A tryptophan on a surface helix is the landmark of this site on the target, a VapC family toxin from a type II toxin-antitoxin system of Aquificota.

Target sequence: MKVLDTSVVFRLFDENAEHDLKEEIKQILFNERIFIPCEVIVELSYLLRTRLKKSKPEVVEIVSWLFLRENVELEPECLSALSLWKNSTLDKLVDALIIVKSKKRNCLLVTLDEEMFKVYSEI

The starting design is a three-helix minibinder of 66 residues: SEELEARIAAVFASFSKSVKELFLSFLEDFEEYLEAKLEEEDDPEERSMLAEARAYVKVLKRLLAQ

Predicted starting complex, target first:
Amino acid sequence: MKVLDTSVVFRLFDENAEHDLKEEIKQILFNERIFIPCEVIVELSYLLRTRLKKSKPEVVEIVSWLFLRENVELEPECLSALSLWKNSTLDKLVDALIIVKSKKRNCLLVTLDEEMFKVYSEI
Amino acid sequence: SEELEARIAAVFASFSKSVKELFLSFLEDFEEYLEAKLEEEDDPEERSMLAEARAYVKVLKRLLAQ
């Protein structure tokens, strides 16, 4: 089983990356058993939003497409965070992940961010 | 698997035009790469893996076009 970091996964979207390298990464995605940490998905979402100008729904679509195959494993907290993020006014996926982790651990969320406080309180 | 293809097709139908175009380009580039690798590769096991990937890419392209 291989773990892909952000530099590998985001290379698929980098116009300046060497063409053969992008295709070799696709071969890994299609042929091998893969684990993608939440940290990588959070960072990928930021890069897709800021560099490729994708909307929140489009980022969720891209993530869901890249990792459709059963050979790709995501953390349950990341899947929950993507769903919460898509259905909320939160700007950043990382904020949704913090809320999900706080709820899972039965922790009180301490935040100065009004939107995080609202979303945390509603779920 | 017919059920899996139906689920994938439903997901693709919900995608925005720009995301569909991105994935079509992604798949077309990968298909071209796999075809080129198959012309060079002599090892039966490697050829089998490349051919399986190519077959899957063709299925995904068909589902994306629906």

That tryptophan, the target's Trp65, belongs to a hydrophobic patch with Leu12, Phe13, Phe30, Ile62 and Leu68, bordered by charged and polar side chains. Both chains have a Phe30, so watch which is meant. Nothing here is measured in a lab: structures and outcomes alike are computed predictions. Each variant is made from the parent, the best design so far, and compared with it.

## Variant 1

What are Phe15 to Arg and Leu50 to Ser together likely to do to predicted binding? Likely diminish it greatly.

In the parent, the binder's Phe15 reaches from a loop to the target's Glu61 and Trp65, while Leu50, in binder helix 3, only grazes the target's Gln27. The variant cannot be placed reliably. Losing the ring seems the likelier cause, though the pair cannot establish that.

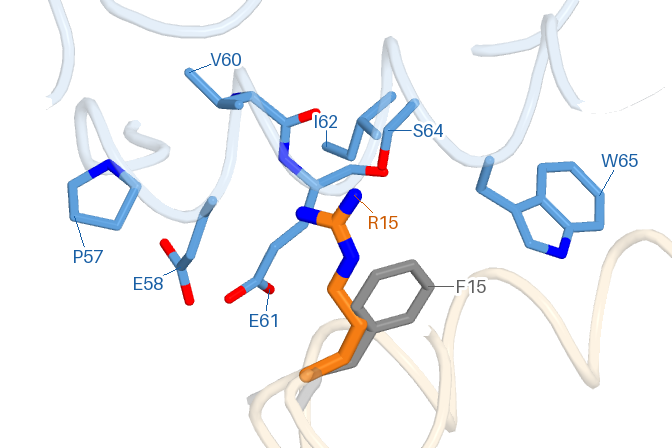
Phe15 to Arg, laid onto the parent's pose, with the old side chain gray, the new one orange and target residues, including Glu61 and Trp65, blue. Here and below, any dashes link polar atoms that lie close in one sampled model; only those that persist from model to model count as bonds in the text.

## Variant 2

Which direction does predicted binding move with Phe15 to Leu? Downward.

Leucine keeps this loop position hydrophobic, yet no dependable complex emerges. This suggests that the target's Glu61 and Trp65 suit a broad, flat ring better than a smaller, branched side chain.

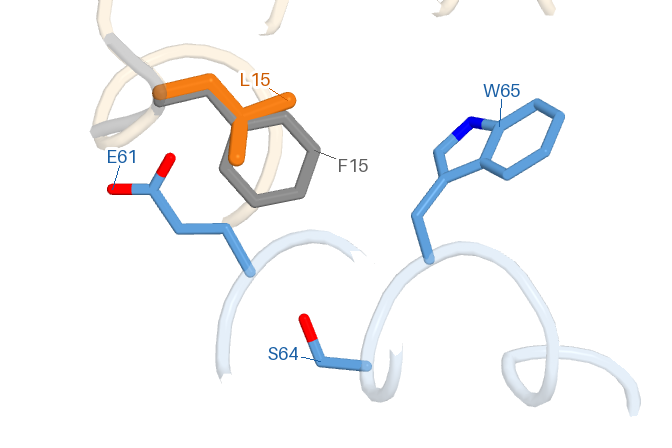
Phe15 to Leu, laid onto the parent's pose, beside the target's Glu61, Ser64 and Trp65.

## Variant 3

Is predicted binding lower or higher after Leu22 to Phe and Ser48 to Arg? Higher.

In binder helix 2, Leu22 touches the target's Phe13 and Ile62, whereas its replacement keeps only Phe13. The binder's Phe23 now meets that ring too, and its Val11 reaches the target's Leu68. Position 48, in helix 3, makes no lasting contact before or after. An aromatic cluster is a plausible explanation, but neither mutation is tested alone. Both carry forward.

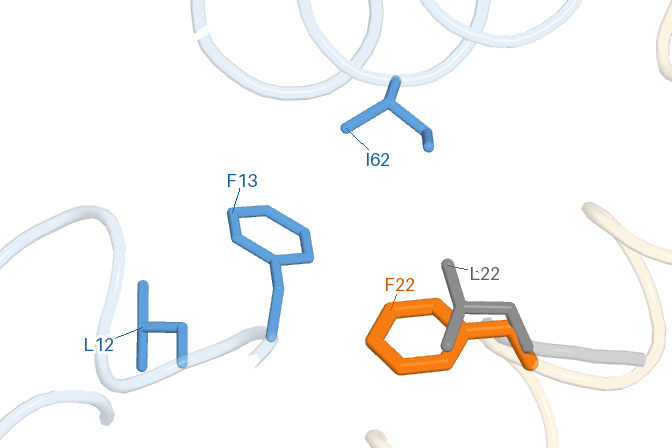
Leu22 to Phe beside the target's Leu12, Phe13 and Ile62.

## Variant 4

What are Phe23 to Leu and Phe30 to Pro likely to do to computed binding? Likely weaken it severely.

Both sit in binder helix 2. Phe23 lies against the target's Phe13, Ile62 and Trp65. The binder's Phe30 covers the target's Lys26, Gln27 and Phe30 and makes a backbone hydrogen bond with Glu23. The variant has no trustworthy placement, perhaps because the rings are gone, perhaps because proline disrupts helices.

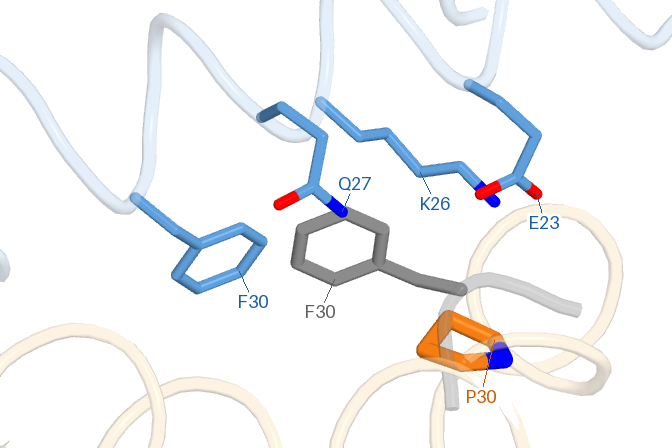
The binder's Phe30 to Pro beside the target's Glu23, Lys26, Gln27 and Phe30.

## Variant 5

Which way does modelled binding move with Leu27 to Tyr? Upward.

Leu27, in binder helix 2, only brushes the target's Phe30 and Trp65. Tyrosine both rests against Trp65 and hydrogen bonds to it, so its reach and polar tip probably explain the gain. This comes despite the binder's Met49 losing a backbone hydrogen bond with the target's Asn31, and the binder's Tyr56 leaving the target's Arg69. Tyr27 joins the parent.

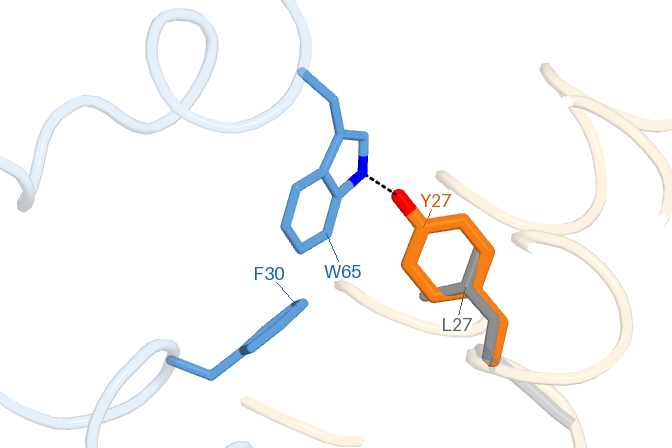
Leu27 to Tyr beside the target's Phe30 and Trp65.

## Variant 6

What is Phe15 to Tyr with Leu50 to Ile likely to do to predicted binding? Likely diminish it.

The binder's loop tyrosine keeps contact with the target's Glu61 and hydrogen bonds to its backbone, but leaves Trp65. Binder position 50 still just skims the target's Gln27, and the binder's Asp29 loses the target's His19. The new bond may not repay the lost aromatic contact, although Ile50 could share the blame.

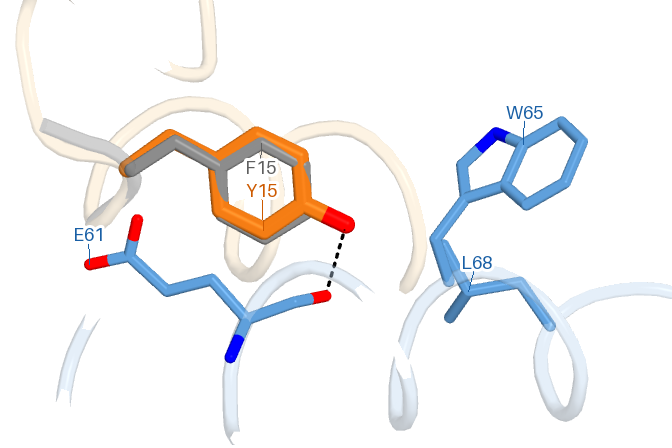
Phe15 to Tyr beside the target's Glu61, Trp65 and Leu68.

## Variant 7

Is binding expected to be lower or higher after Phe26 to Ala? Much lower.

From binder helix 2, Phe26 nestles among the target's Leu12, Lys26 and Trp65, with a backbone hydrogen bond to Lys26. With alanine, the binder's placement is uncertain. A methyl group presumably leaves a hollow in the middle of the interface.

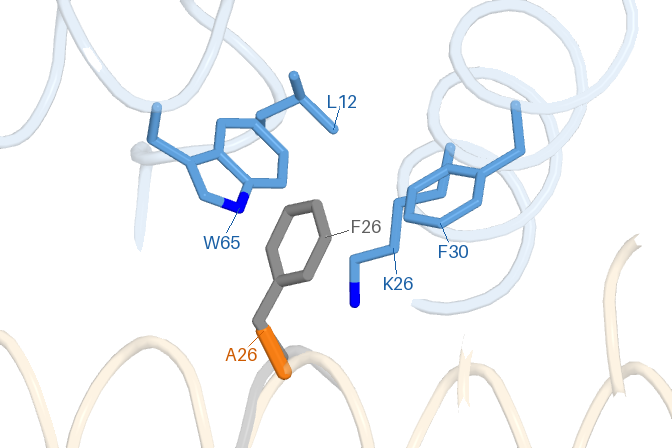
Phe26 to Ala beside the target's Leu12, Lys26, Phe30 and Trp65.

## Variant 8

Which direction does predicted binding move with Phe26 to Val and Phe30 to Glu? Sharply downward.

The binder's Val26 hardly reaches the target's Leu12 and Lys26. Its Glu30 forms a salt bridge with that lysine but gives up the target's Glu23, Gln27 and Phe30. The binder shifts, gaining contacts through Val19 and Phe22 while losing some through Phe12 and Phe15. A charge pair apparently cannot make up for the missing rings.

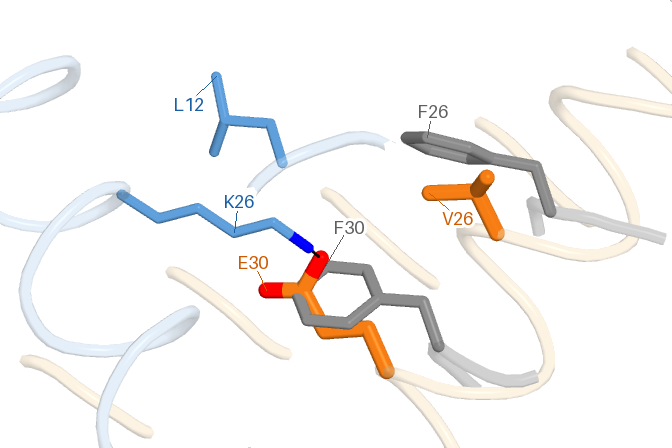
Phe26 to Val and Phe30 to Glu, with the parent laid onto the new pose, beside the target's Leu12 and Lys26.

## Variant 9

What are Phe23 to Tyr and Phe26 to Leu likely to do to modelled binding? Likely reduce it greatly.

Both parent rings touch the target's Trp65, and these seemingly mild swaps leave no reliable complex. A hydroxyl may be unwelcome near the target's Phe13 and Ile62, or leucine may underfill the space by its Leu12. The effects cannot be separated here.

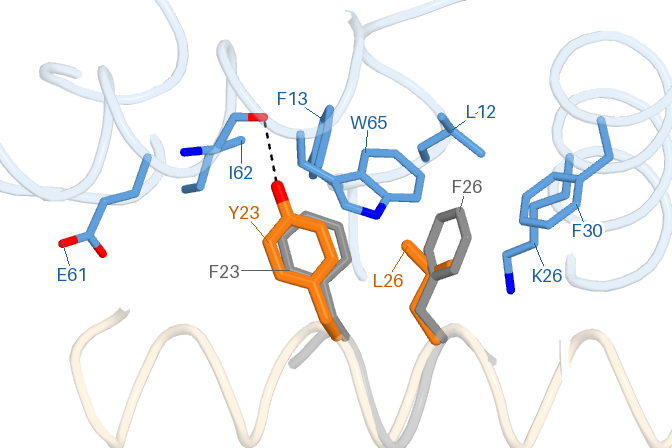
Phe23 to Tyr and Phe26 to Leu among target residues including Leu12, Phe13, Ile62 and Trp65.

## Variant 10

Is computed binding lower or higher after Tyr33 to Phe? Neither; essentially the same.

Tyr33, in binder helix 2, lies along the target's Glu23 and Gln27 and hydrogen bonds to Gln27. Phenylalanine loses the bond but keeps both neighbours and adds the target's Glu24, so the hydroxyl seems dispensable. The parent retains Tyr33.

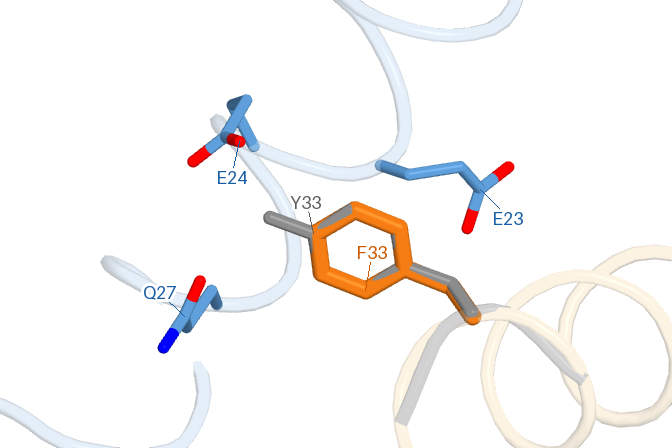
Tyr33 to Phe beside the target's Glu23, Glu24 and Gln27.

## Variant 11

What is the binder's Phe30 to Ala likely to do to modelled binding? Likely diminish it greatly.

No convincing bound arrangement remains. Alanine suits helices and retains ordinary backbone hydrogen bonding, so the probable cause is losing the ring that spans the target's Lys26, Gln27 and Phe30.

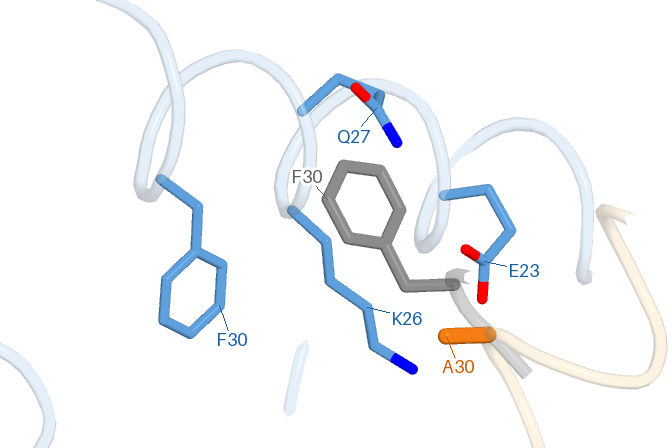
The binder's Phe30 to Ala beside the target's Glu23, Lys26, Gln27 and Phe30.

## Variant 12

Which way does predicted binding move with Phe26 to Ile? Far downward.

Isoleucine is strongly hydrophobic, yet the binder again finds no clear position on the target. Shorter and branched near the backbone, it probably cannot bridge the target's Leu12, Lys26 and Trp65 as a ring does.

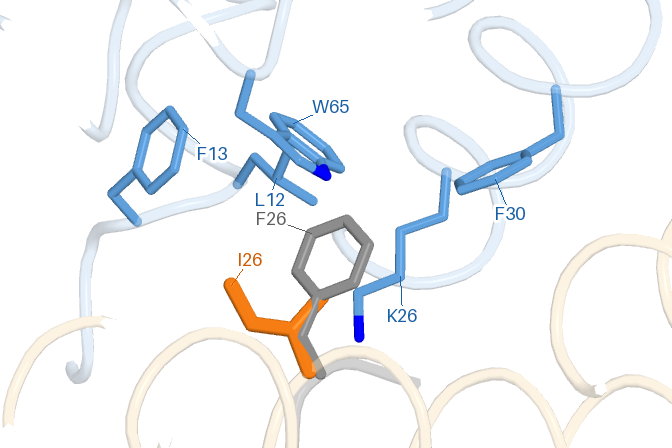
Phe26 to Ile among target residues including Leu12, Lys26 and Trp65.

## Variant 13

Is modelled binding lower or higher after Phe26 to Trp? Neither; it stays about level.

The binder's tryptophan preserves the contacts with the target's Lys26 and Trp65, reaches Leu29 and Phe30, and hydrogen bonds to the backbone of Leu12. Set against alanine and isoleucine, this suggests that the pocket wants a large aromatic. The contacts do not explain why the additions bring no gain. Phe26 stays.

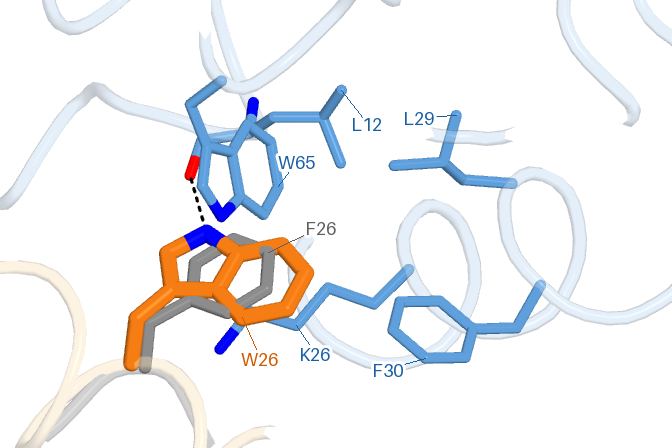
Phe26 to Trp beside the target's Leu12, Lys26, Leu29, Phe30 and Trp65.

## Variant 14

What is Phe22 to Ser likely to do to computed binding? Likely diminish it.

Serine abandons the target's Phe13 and only grazes its Lys54. Contacts also rearrange elsewhere, with the binder's Val11 and Phe12 leaving the target's Leu68. Leucine and phenylalanine both reach Phe13 from this position, so serine is probably too small and polar for the job.

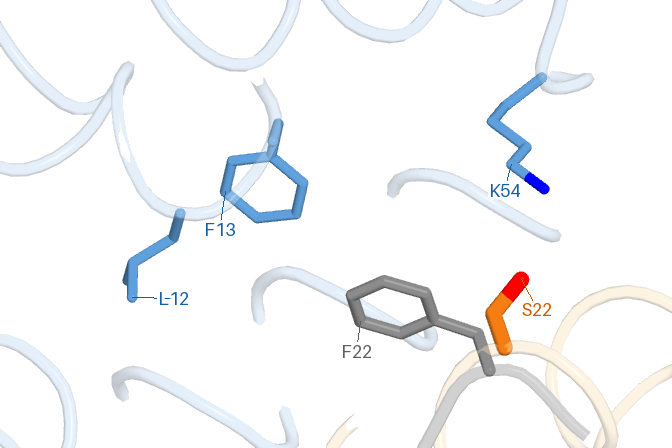
Phe22 to Ser beside the target's Leu12, Phe13 and Lys54.

## Variant 15

Which direction does predicted binding move with Tyr56 to Glu? Upward.

In binder helix 3, Tyr56 leans on the target's Phe30. Glutamate maintains that contact and adds a salt bridge to the target's Arg69, while the binder's Met49 regains its backbone hydrogen bond with the target's Asn31. The benefit plausibly comes from pairing charges without sacrificing packing. Glu56 carries forward.

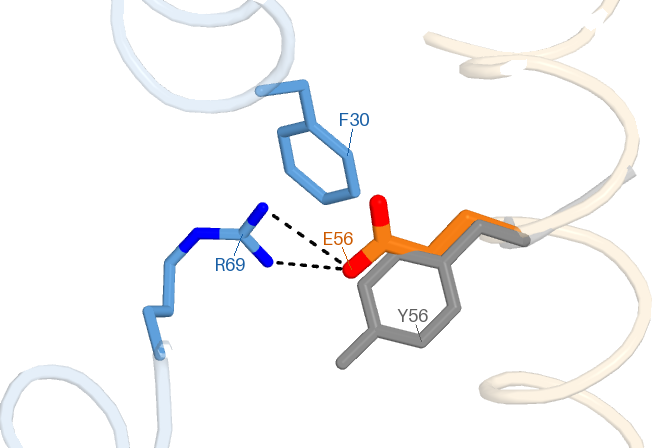
Tyr56 to Glu beside the target's Phe30 and Arg69.

## Variant 16

Is binding expected to be lower or higher after Tyr33 to Asn? Lower.

Asparagine still touches the target's Glu23 but loses both packing and hydrogen bonding with Gln27. Binder helix 1 also trades contacts at the target's Leu68 and Glu70 for others at Trp65. Since phenylalanine is tolerated here, the missing ring probably matters more than the missing bond.

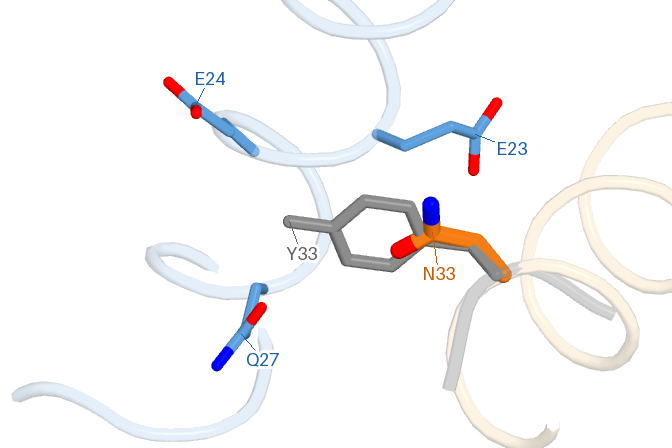
Tyr33 to Asn beside the target's Glu23, Glu24 and Gln27.

## Variant 17

What is Glu56 to Ala likely to do to predicted binding? Likely weaken it.

Alanine holds no consistent contact with the target, losing both the Arg69 salt bridge and the packing against Phe30. Binder helix 1 rearranges its contacts too. Glutamate outperforms both tyrosine and alanine, which suggests that this position benefits from reach combined with negative charge.

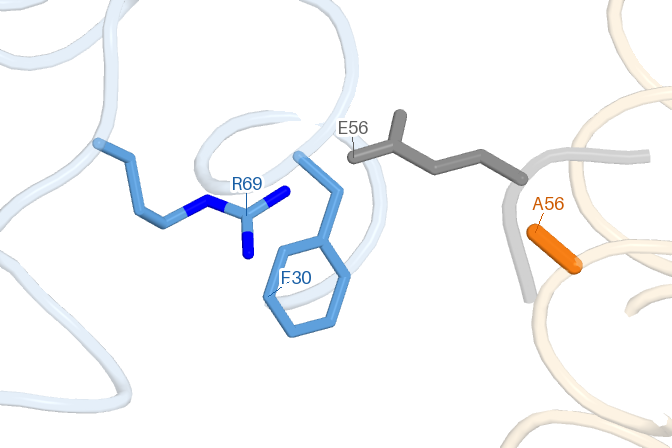
Glu56 to Ala beside the target's Phe30 and Arg69.

## Variant 18

Which way does computed binding move with the binder's Phe30 to Gln? Steeply downward.

Glutamine still meets the target's Lys26 and Phe30, but loses Gln27 and the backbone hydrogen bond with Glu23. The binder's Tyr33 also loses its hydrogen bond to the target's Gln27. A flexible polar chain seems a poor substitute for a broad ring, consistent with every other replacement tried here.

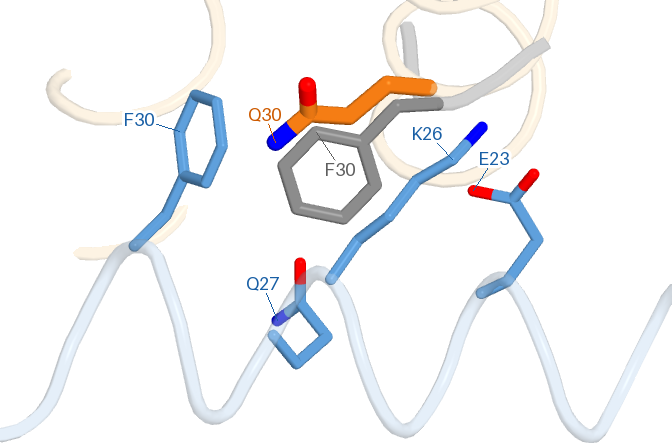
The binder's Phe30 to Gln beside the target's Glu23, Lys26, Gln27 and Phe30.

## What the target wants

The best design is variant 15, which carries Leu22 to Phe, Leu27 to Tyr, Ser48 to Arg and Tyr56 to Glu. It is predicted to bind far better than the start, with a confidently modelled interface.

Final sequence: SEELEARIAAVFASFSKSVKEFFLSFYEDFEEYLEAKLEEEDDPEERRMLAEARAEVKVLKRLLAQ

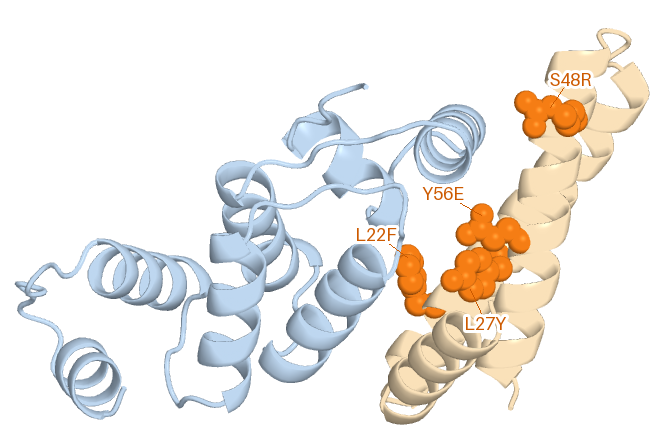
The whole final complex, with the target pale blue, the binder pale orange and side chains that differ from the start as orange spheres.

The predictions favor an aromatic face on binder helix 2 and the loop before it. The clearest needs are Phe or Trp at binder position 26, among the target's Leu12, Lys26 and Trp65, and Phe at binder position 30, across the target's Lys26, Gln27 and Phe30. Beside the target's Trp65, they favor Phe at binder position 15 and Tyr at 27. The binder's Phe23 also looks worth keeping, though it is never changed alone.

Around that core, they favor a bulky hydrophobic side chain at binder position 22 for the target's Phe13, Tyr or Phe at 33 for the target's Glu23 and Gln27, and Glu at 56 for the target's Arg69. They disfavor shrinking these side chains, replacing the central rings with aliphatic or polar ones, and gaining a hydrogen bond or salt bridge at the cost of packing. New polar contacts fare best when the side chain making them also stays against the target's hydrophobic patch.